How does a small antibody domain get a grip on a surface where greasy patches lie among charged side chains? This site on a DUF3077 domain-containing protein from Gammaproteobacteria offers acid-rich helices and a partly hydrophobic tail, and any charge a binder covers needs a partner to replace the water it loses.

Target sequence: MTKGLPDPPVRATTAASSFSTCESSHPPLFAVRSGVDYEDALVHLSTLLKGAFATNLKALELAKGTCRDLLLSNDHGLDSAKAVVEALLDGVERQQLAGRKVVPGI

Starting nanobody (VHH): EVQLVESGGGLVQPGGSLRLSCVGSGRVEGFPFMGWYRQAPGQEPEFLARINLFDKAKYADSVKGRFTISRDLAKSTVYLQMDYLKPEDTAVYYCNALRLSRGEDAWGQGTQVTVSS

Co-folded model of the target and the binder:
């Protein structure tokens, strides 16, 4: 059913990025692989952000005083990161689907 | 691959309510967008509602305030609650899941909703 449609625009992918050196105490243990589609990377980042939100909420239940204030500040930062990811995913949809027809399933 | 199955359609009187369900198989939990469309005979498909990975919803103006999209991740299910139904809401309702990086634009087979006296 989609045969004959033009290919979508070229999709951006990740560059390789190594990390986890424990402040240079050893070689990197992990890397972001090159060539991962940016939608996939954003979906994964969304999952990491959901986990961070949940962890921060549980910590807030335990925290008092200055520690609680720091966690509330962190919550605002996480909310901003979530909004950026949402905007980027919306942008991917708009860019990649421009001019495509909606065809409900058969 | 992802498969979607809609249910919950039927015949309802004007002013009534229905809740549609869309059960997904495969890895639908990671799809950045899931939503609902409808199509009446001889008409183009109409967007109704969409939900993202953070459970934020968007609605078409024609159904805003009457329809509510929600999701239960544990059951891999997306819902469309339809209240204050009108004869104009009569159509086949389709669930959709979209993940462009995988070339996945999955649709269910549809469920008929008929609003009539």
């Amino acid at each position: 059913m989609t045969k004959g449609l033009p290919d979508p625009p070229v999709r951006a992918t990740t560059a390789a990025s190594s990390f986890s050196t424990c402040e240079s105490s050893h070689p990197p243990l992990f890397a972001v692989r090159s060539g991962v589609d940016y939608e996939d990377a954003l979906v994964h980042l969304s999952t990491l952000l959901k986990g961070a939100f949940a962890t921060n909420l549980k910590a807030l239940e335990l925290a008092k005083g200055t520690c609680r204030d720091l966690l509330l500040s962190n919550d605002h930062g996480l909310d901003s990161a979530k909004a950026v990811v949402e905007a980027l995913l919306d942008g991917v949809e708009r860019q990649q689907l421009a001019g495509r027809k909606v065809v409900p399933g058969i | 691959e992802v498969q979607l199955v809609e249910s919950g359609g039927g015949l309802v009187q004007p002013g009534g309510s229905l809740r549609l369900s869309c059960v997904g198989s495969g890895r639908v939990e990671g799809f950045p967008f899931m939503g609902w469309y409808r199509q009446a005979p001889g008409q183009e498909p109409e967007f109704l509602a969409r939900i993202n990975l953070f459970d934020k919803a968007k609605y078409a103006d024609s159904v805003k305030g009457r329809f509510t999209i929600s999701r239960d991740l544990a059951k891999s299910t997306v819902y469309l609650q339809m209240d204050y139904l009108k004869p104009e809401d009569t159509a086949v309702y389709y669930c959709n899941a979209l993940r462009l990086s995988r070339g996945e634009d999955a649709w269910g087979q549809g469920t008929q909703v008929t609003v009539s006296s």

All structures and binding outcomes here are computed predictions rather than measurements. Residues are numbered sequentially along each chain, not by an antibody scheme.

At the start, the nanobody's three binding loops, CDR1 to CDR3, cover the helices while its framework meets the tail. Each variant makes swaps in the working design, meaning the best nanobody so far, and is compared with it.

## Variant 1: CDR1 and CDR3

What happens when F33G+R99F removes one ring and adds another?

Prediction: The pair is predicted to destabilize the complex. Phe33 had rested on target Leu89, Asp90 and Glu93, and Arg99 had formed a salt bridge with target Asp40. The variant cannot be placed reliably, but glycine has no side chain to pack and phenylalanine no charge to pair.

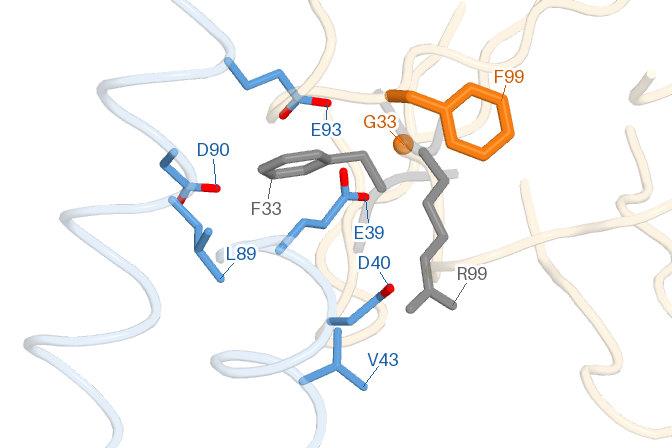
F33G+R99F near target Asp40, Leu89 and Glu93, with old side chains gray, new ones orange and target residues blue. Dashes in these pictures mark polar contacts in a single prediction; some don't hold up in repeat predictions, and the text doesn't count them.

## Variant 2: Neighbors in CDR2

How does N52Y+L53I fare?

Prediction: Predicted affinity is higher, and this becomes the working design. Asn52 had hydrogen-bonded to target Glu86; the longer Tyr52 bonds to target Asp90 and Glu93 and leans on the former. Position 53 shifts its packing from target Val43 to Ser46 and Leu89. Tyrosine plausibly suits this acidic patch by offering both a ring and a hydrogen-bond donor, though either swap could be responsible.

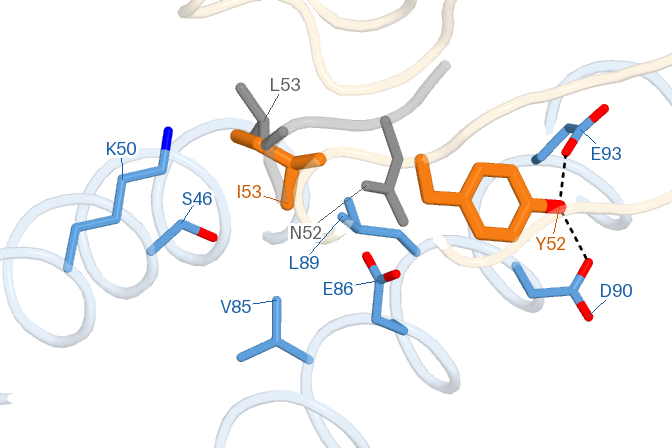
N52Y+L53I beside target Ser46, Glu86, Leu89, Asp90 and Glu93.

## Variant 3: Smaller hydrophobes

What comes of trimming two side chains with F54L+L100V?

Prediction: The change is predicted to be beneficial, and both swaps carry forward. Leu54 keeps most of the ring's neighbors, target Ser46, Lys50, Lys82, Val85 and Glu86. Val100 lets go of target Glu93 and Leu97 but retains its backbone hydrogen bond to Glu39. Smaller side chains may let the nanobody settle differently, as a new bond from binder Tyr37 to target Arg100 suggests.

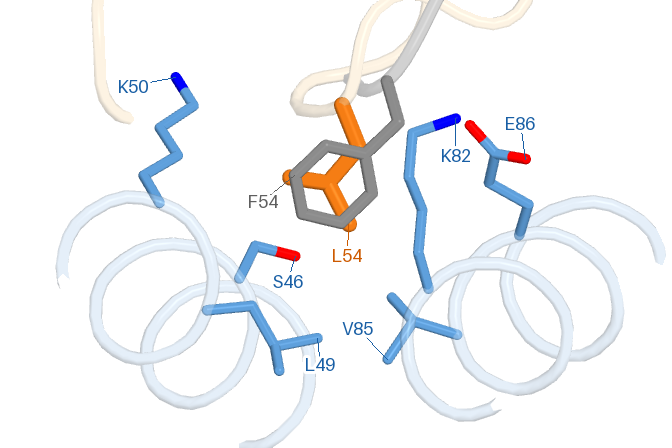
F54L among target Ser46, Leu49, Lys50, Lys82, Val85 and Glu86.

## Variant 4: Two glutamines

What if R102Q+D105Q neutralizes two CDR3 charges?

Prediction: Predicted binding is weaker. Arg102 had paired with target Asp40, and Asp105 with target Arg100. Gln102 only grazes the target, and Gln105 finds no lasting partner. Glutamine is polar but cannot form a salt bridge, which likely explains the cost.

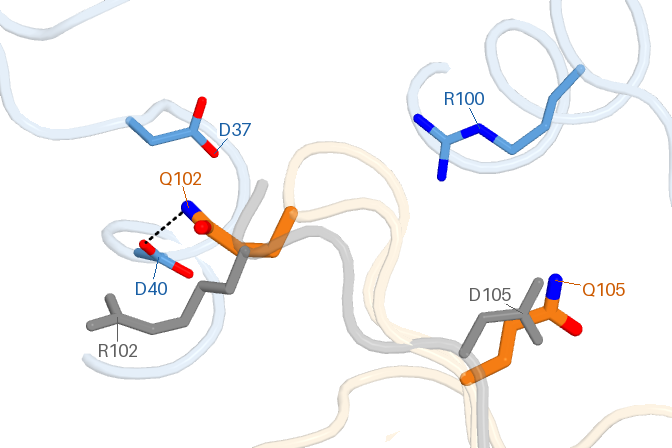
R102Q+D105Q with target Asp37, Asp40 and Arg100.

## Variant 5: The middle of CDR3

How does the loop respond to S101G+R102K?

Prediction: This variant is inferior by the score. Lys102 preserves the salt bridge to target Asp40. Gly101 keeps a backbone bond to target Glu39, but serine's side-chain hydrogen bonds to both acids disappear. The missing hydroxyl is a reasonable suspect, as is glycine's flexibility, although neither swap is tested alone.

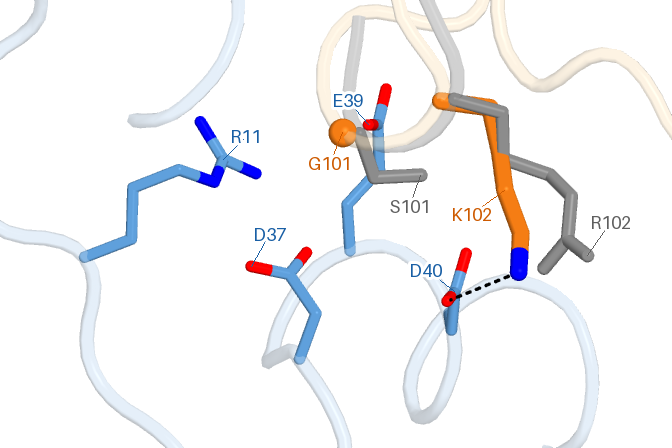
S101G+R102K next to target Asp37, Glu39 and Asp40.

## Variant 6: Larger side chains

What does L54Y+V100I do?

Prediction: It is predicted to be deleterious. Tyr54 adds a hydrogen bond to the backbone of target Ser46 but leaves Lys50, while Ile100 reaches target Glu93 and Leu97. Binder Tyr37 loses its bond to target Arg100. Together with variant 3, this suggests that extra bulk is unwelcome at one or both positions, even when it adds contacts.

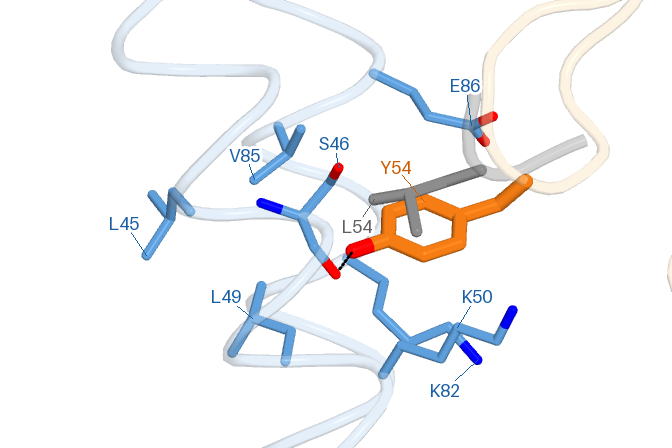
L54Y surrounded by target Ser46, Lys50, Lys82, Val85 and Glu86.

## Variant 7: Tryptophan and arginine

Does Y52W+K58R, which keeps an aromatic and a positive charge, change anything?

Prediction: Predicted affinity is much lower. Trp52 still covers target Leu89 and Asp90 but lacks tyrosine's hydrogen bonds to Asp90 and Glu93. Lys58 had bridged both of those acids, whereas Arg58 pairs only with target Glu93. The patch seems to care about exactly where donors and charges sit.

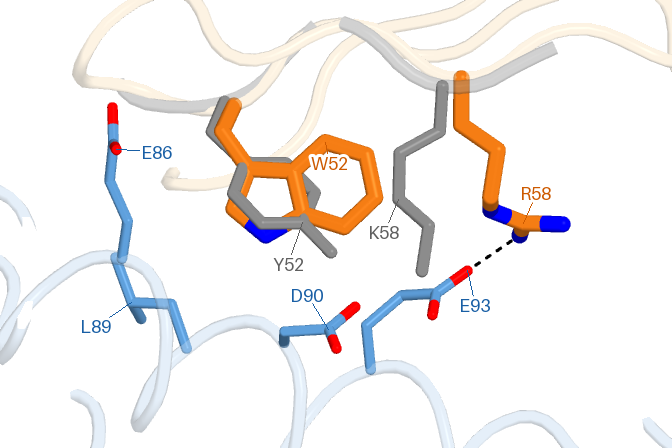
Y52W+K58R facing target Leu89, Asp90 and Glu93.

## Variant 8: Aspartate and glycine

What follows from I53D+L98G?

Prediction: These swaps are predicted to destabilize the complex severely. Ile53 had nestled against target Val43 and Ser46, and Leu98 against target Leu97 and Arg100. No trustworthy arrangement emerges for the variant. Putting a charge against a valine and deleting a hydrophobic side chain could each be costly.

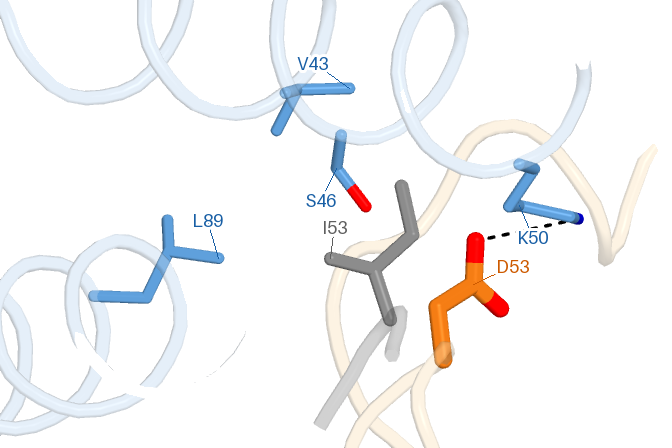
I53D near target Val43, Ser46, Lys50 and Leu89.

## Variant 9: Leucine and valine

What happens when G30L+L98V grows one side chain and shortens another?

Prediction: Predicted binding is stronger, so the working design takes both swaps. Gly30 had hardly reached target Val43, and Leu30 now sits against it. Val98 keeps target Leu97 while releasing Arg100, and binder Phe33 also gains contact with that leucine. Better burial of these hydrophobic spots is a plausible reason.

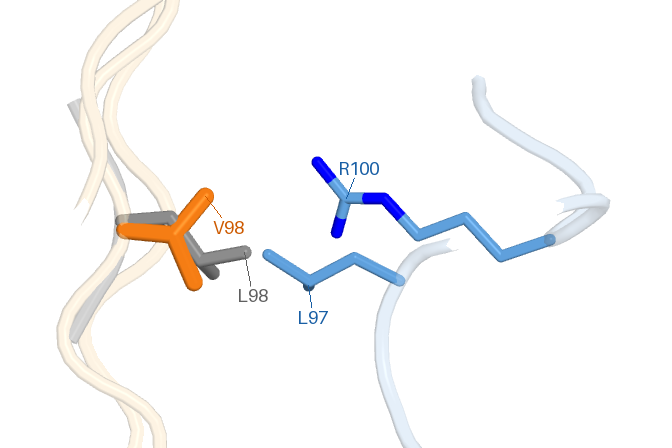
L98V beside target Leu97 and Arg100.

## Variant 10: CDR2 and CDR3

How does K56Q+V100L compare?

Prediction: By the score, it is inferior. Gln56 retains a backbone bond to target Glu86 but forfeits lysine's salt bridge to Asp90. Leu100 trades packing on target Arg11 and Glu39 for Leu97, which binder Val98 stops touching. Either the lost charge or crowding in CDR3 could account for the result.

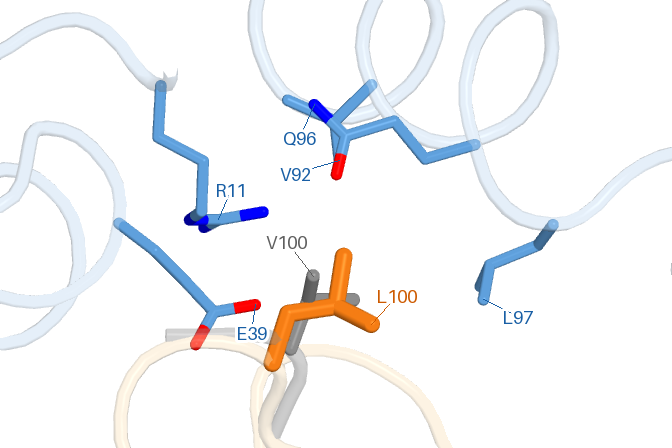
V100L with target Arg11, Glu39, Gln96 and Leu97.

## Variant 11: A charge and a ring

What does F33R+V98F bring to this acidic surface?

Prediction: The pair is predicted to be strongly deleterious. Arg33 makes salt bridges with target Glu39 and Glu93 but gives up phenylalanine's contacts with Val92 and Leu97. Phe98 covers target Glu93 and Leu97, where binder Arg50 loses its packing. New charge pairs apparently cannot make up for disturbing this hydrophobic cluster.

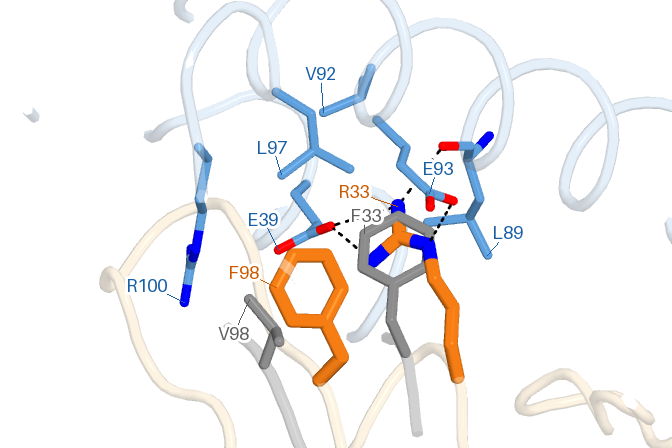
F33R+V98F among target Glu39, Leu89, Val92, Glu93 and Leu97.

## Variant 12: Within CDR1

What if E29S+P32K makes CDR1 more positive?

Prediction: Predicted binding is far weaker. Glu29 had only brushed target Lys50, while Pro32 had fitted against target Glu39 and Val43. The variant's placement is too uncertain to read contacts from. Losing proline's compact, rigid ring is the likelier cause, though that remains an inference.

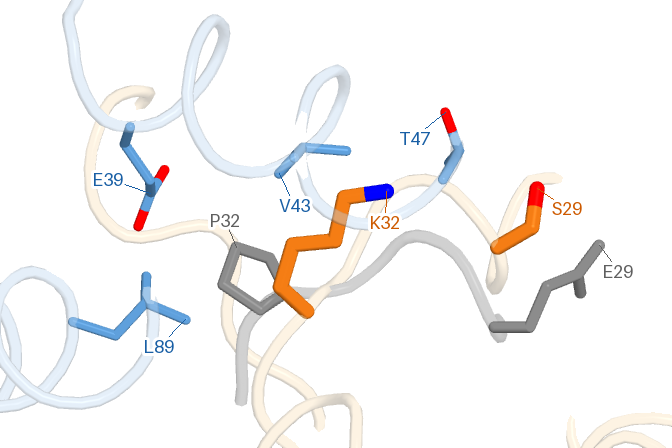
E29S+P32K laid onto the earlier design's pose, near target Glu39, Val43 and Thr47.

## Variant 13: Similar side chains

How do the conservative swaps R50K+Y52F perform?

Prediction: They are far inferior by the score. Lys50 pairs with target Asp90 and Glu93 but lacks arginine's packing on Glu93 and Leu97. Phe52 has no hydroxyl to offer target Asp90. Binder Phe33 also comes away from target Leu89, Val92 and Leu97, so small changes in CDR2 may unsettle the neighboring loop.

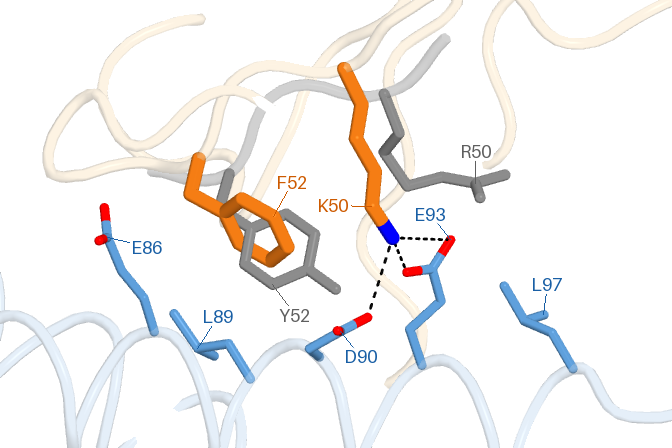
R50K+Y52F opposite target Leu89, Asp90, Glu93 and Leu97.

## Variant 14: The rim

What is the effect of L30F+D55R?

Prediction: It is predicted to be roughly neutral, and the working design stays as it is. Phe30 keeps target Val43 and adds Thr47, while Arg55, like the aspartate before it, merely skims target Glu86. Binder Ile53 loses its contacts with target Val43 and Lys50, so gains and losses may cancel.

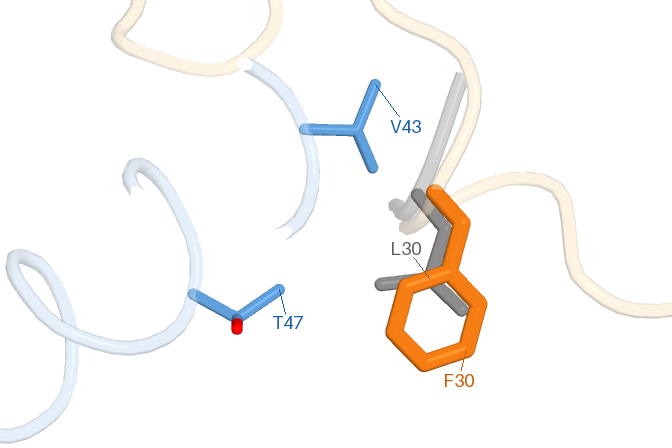
L30F against target Val43 and Thr47.

## Variant 15: Two arginines

What happens when R50N+R99I replaces an arginine in each of two loops?

Prediction: Predicted affinity falls sharply. Asn50 reduces the salt bridge with target Glu93 to a hydrogen bond and no longer reaches Leu97. Ile99 loses both the bridge to target Asp40 and the contact with Val43. Arginine probably suits these spots because it supplies charge, reach and packing surface together.

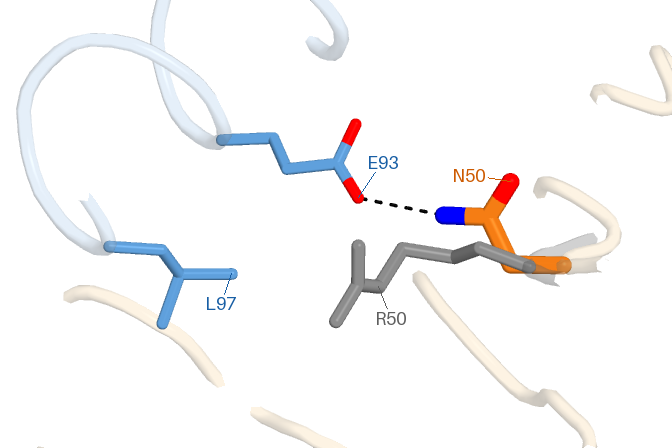
R50N beside target Glu93 and Leu97.

## Variant 16: Two valines

Where does I53V+R99V lead?

Prediction: The complex is predicted to be greatly destabilized, and its geometry is left uncertain. Ile53 and Arg99 had both touched target Val43, with the arginine also pairing with target Asp40. Every variant that replaces Arg99 has lower predicted affinity, which points toward that salt bridge, but each carries a second swap.

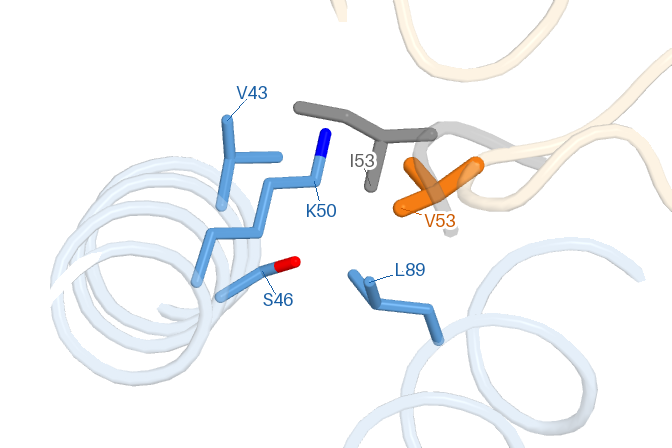
I53V near target Val43, Ser46 and Lys50.

## Variant 17: Histidine and serine

How does the nanobody take P32H+D105S?

Prediction: Much weaker binding is predicted. The swaps remove the proline that lay against target Glu39 and Val43, and the acid that paired with target Arg100. There is no dependable structure to inspect, but both positions were also changed in earlier variants that scored poorly.

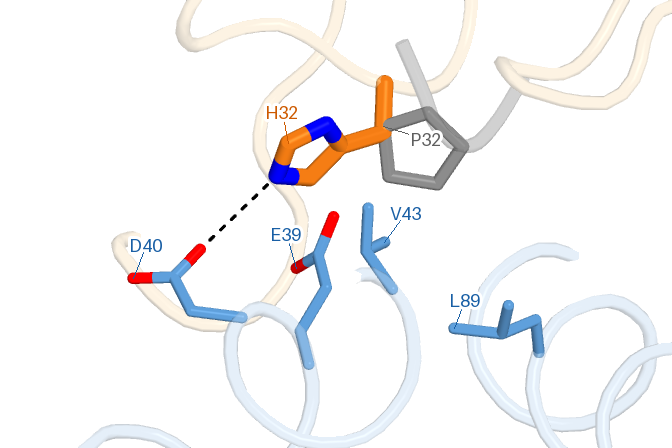
P32H with target Glu39, Asp40, Val43 and Leu89.

## Variant 18: Methionine and serine

What does F33M+D55S do to the fit?

Prediction: The combination is predicted to be highly deleterious. Met33 holds on to target Val92 and Glu93 but misses Leu89 and Leu97. Ser55 gains a backbone bond to target Glu86. A flexible chain seems a poor substitute for a broad, flat ring, even though both are hydrophobic.

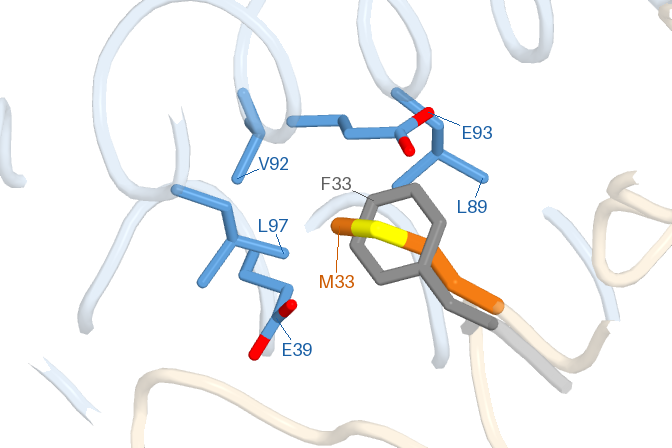
F33M among target Leu89, Val92, Glu93 and Leu97.

## Variant 19: Two tyrosines

What comes of adding hydroxyl groups with F33Y+V100Y?

Prediction: Predicted affinity is lower. Tyr33 hydrogen-bonds to the target backbone at Leu89 and Glu93 but loses Val92 and Leu97. Tyr100 bonds to target Glu93, while binder Arg50 stops packing there. As in variant 11, added polar contacts appear not to repay the lost packing.

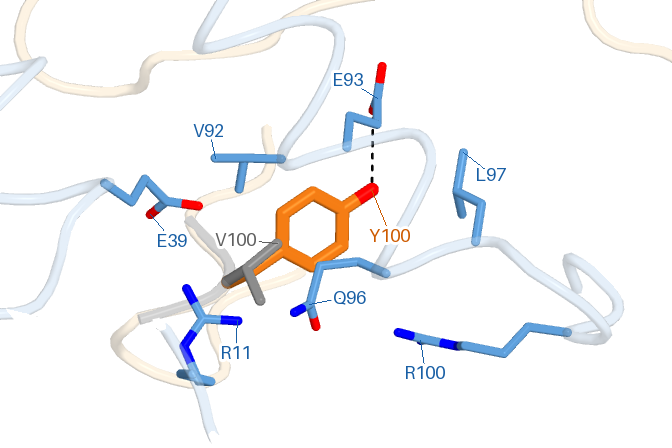
V100Y near target Arg11, Glu39, Glu93 and Gln96.

## What the predictions favor

The best design is variant 9, which carries G30L+N52Y+L53I+F54L+L98V+L100V. Its predicted binding is far stronger than that of the starting nanobody, and its interface is modelled with confidence.

Final sequence: EVQLVESGGGLVQPGGSLRLSCVGSGRVELFPFMGWYRQAPGQEPEFLARIYILDKAKYADSVKGRFTISRDLAKSTVYLQMDYLKPEDTAVYYCNAVRVSRGEDAWGQGTQVTVSS

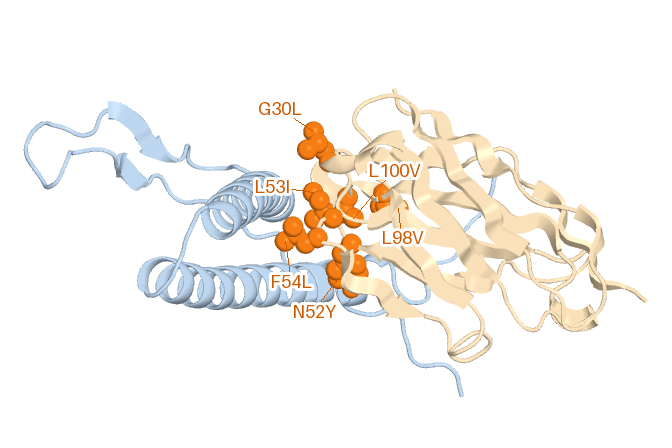
The whole final complex, with the target pale blue, the binder pale orange and side chains that differ from the start as orange spheres.

Because swaps come in pairs, preferences at single positions are inferences. The predictions favor a hydrophobic center, with binder Phe33 on target Leu89, Val92 and Leu97, and binder Pro32, Ile53 and a hydrophobe at position 30 around target Val43. Modest aliphatic side chains suit binder positions 54, 98 and 100. The framework's Tyr37, Pro45, Tyr94 and Trp107 hold the target's tail, though no variant tests them.

Around that center, the predictions favor well-placed partners for the target's charges. Binder Arg50, Tyr52, Lys56 and Lys58 serve target Asp90 and Glu93. Binder Arg99, Ser101 and Arg102 serve target Glu39 and Asp40, and binder Asp105 answers target Arg100. The predictions disfavor stripping these charges and hydroxyls, enlarging binder positions 54 and 100 together, putting a charge at binder position 32, 33 or 53, and trading the central ring's packing for extra polar contacts.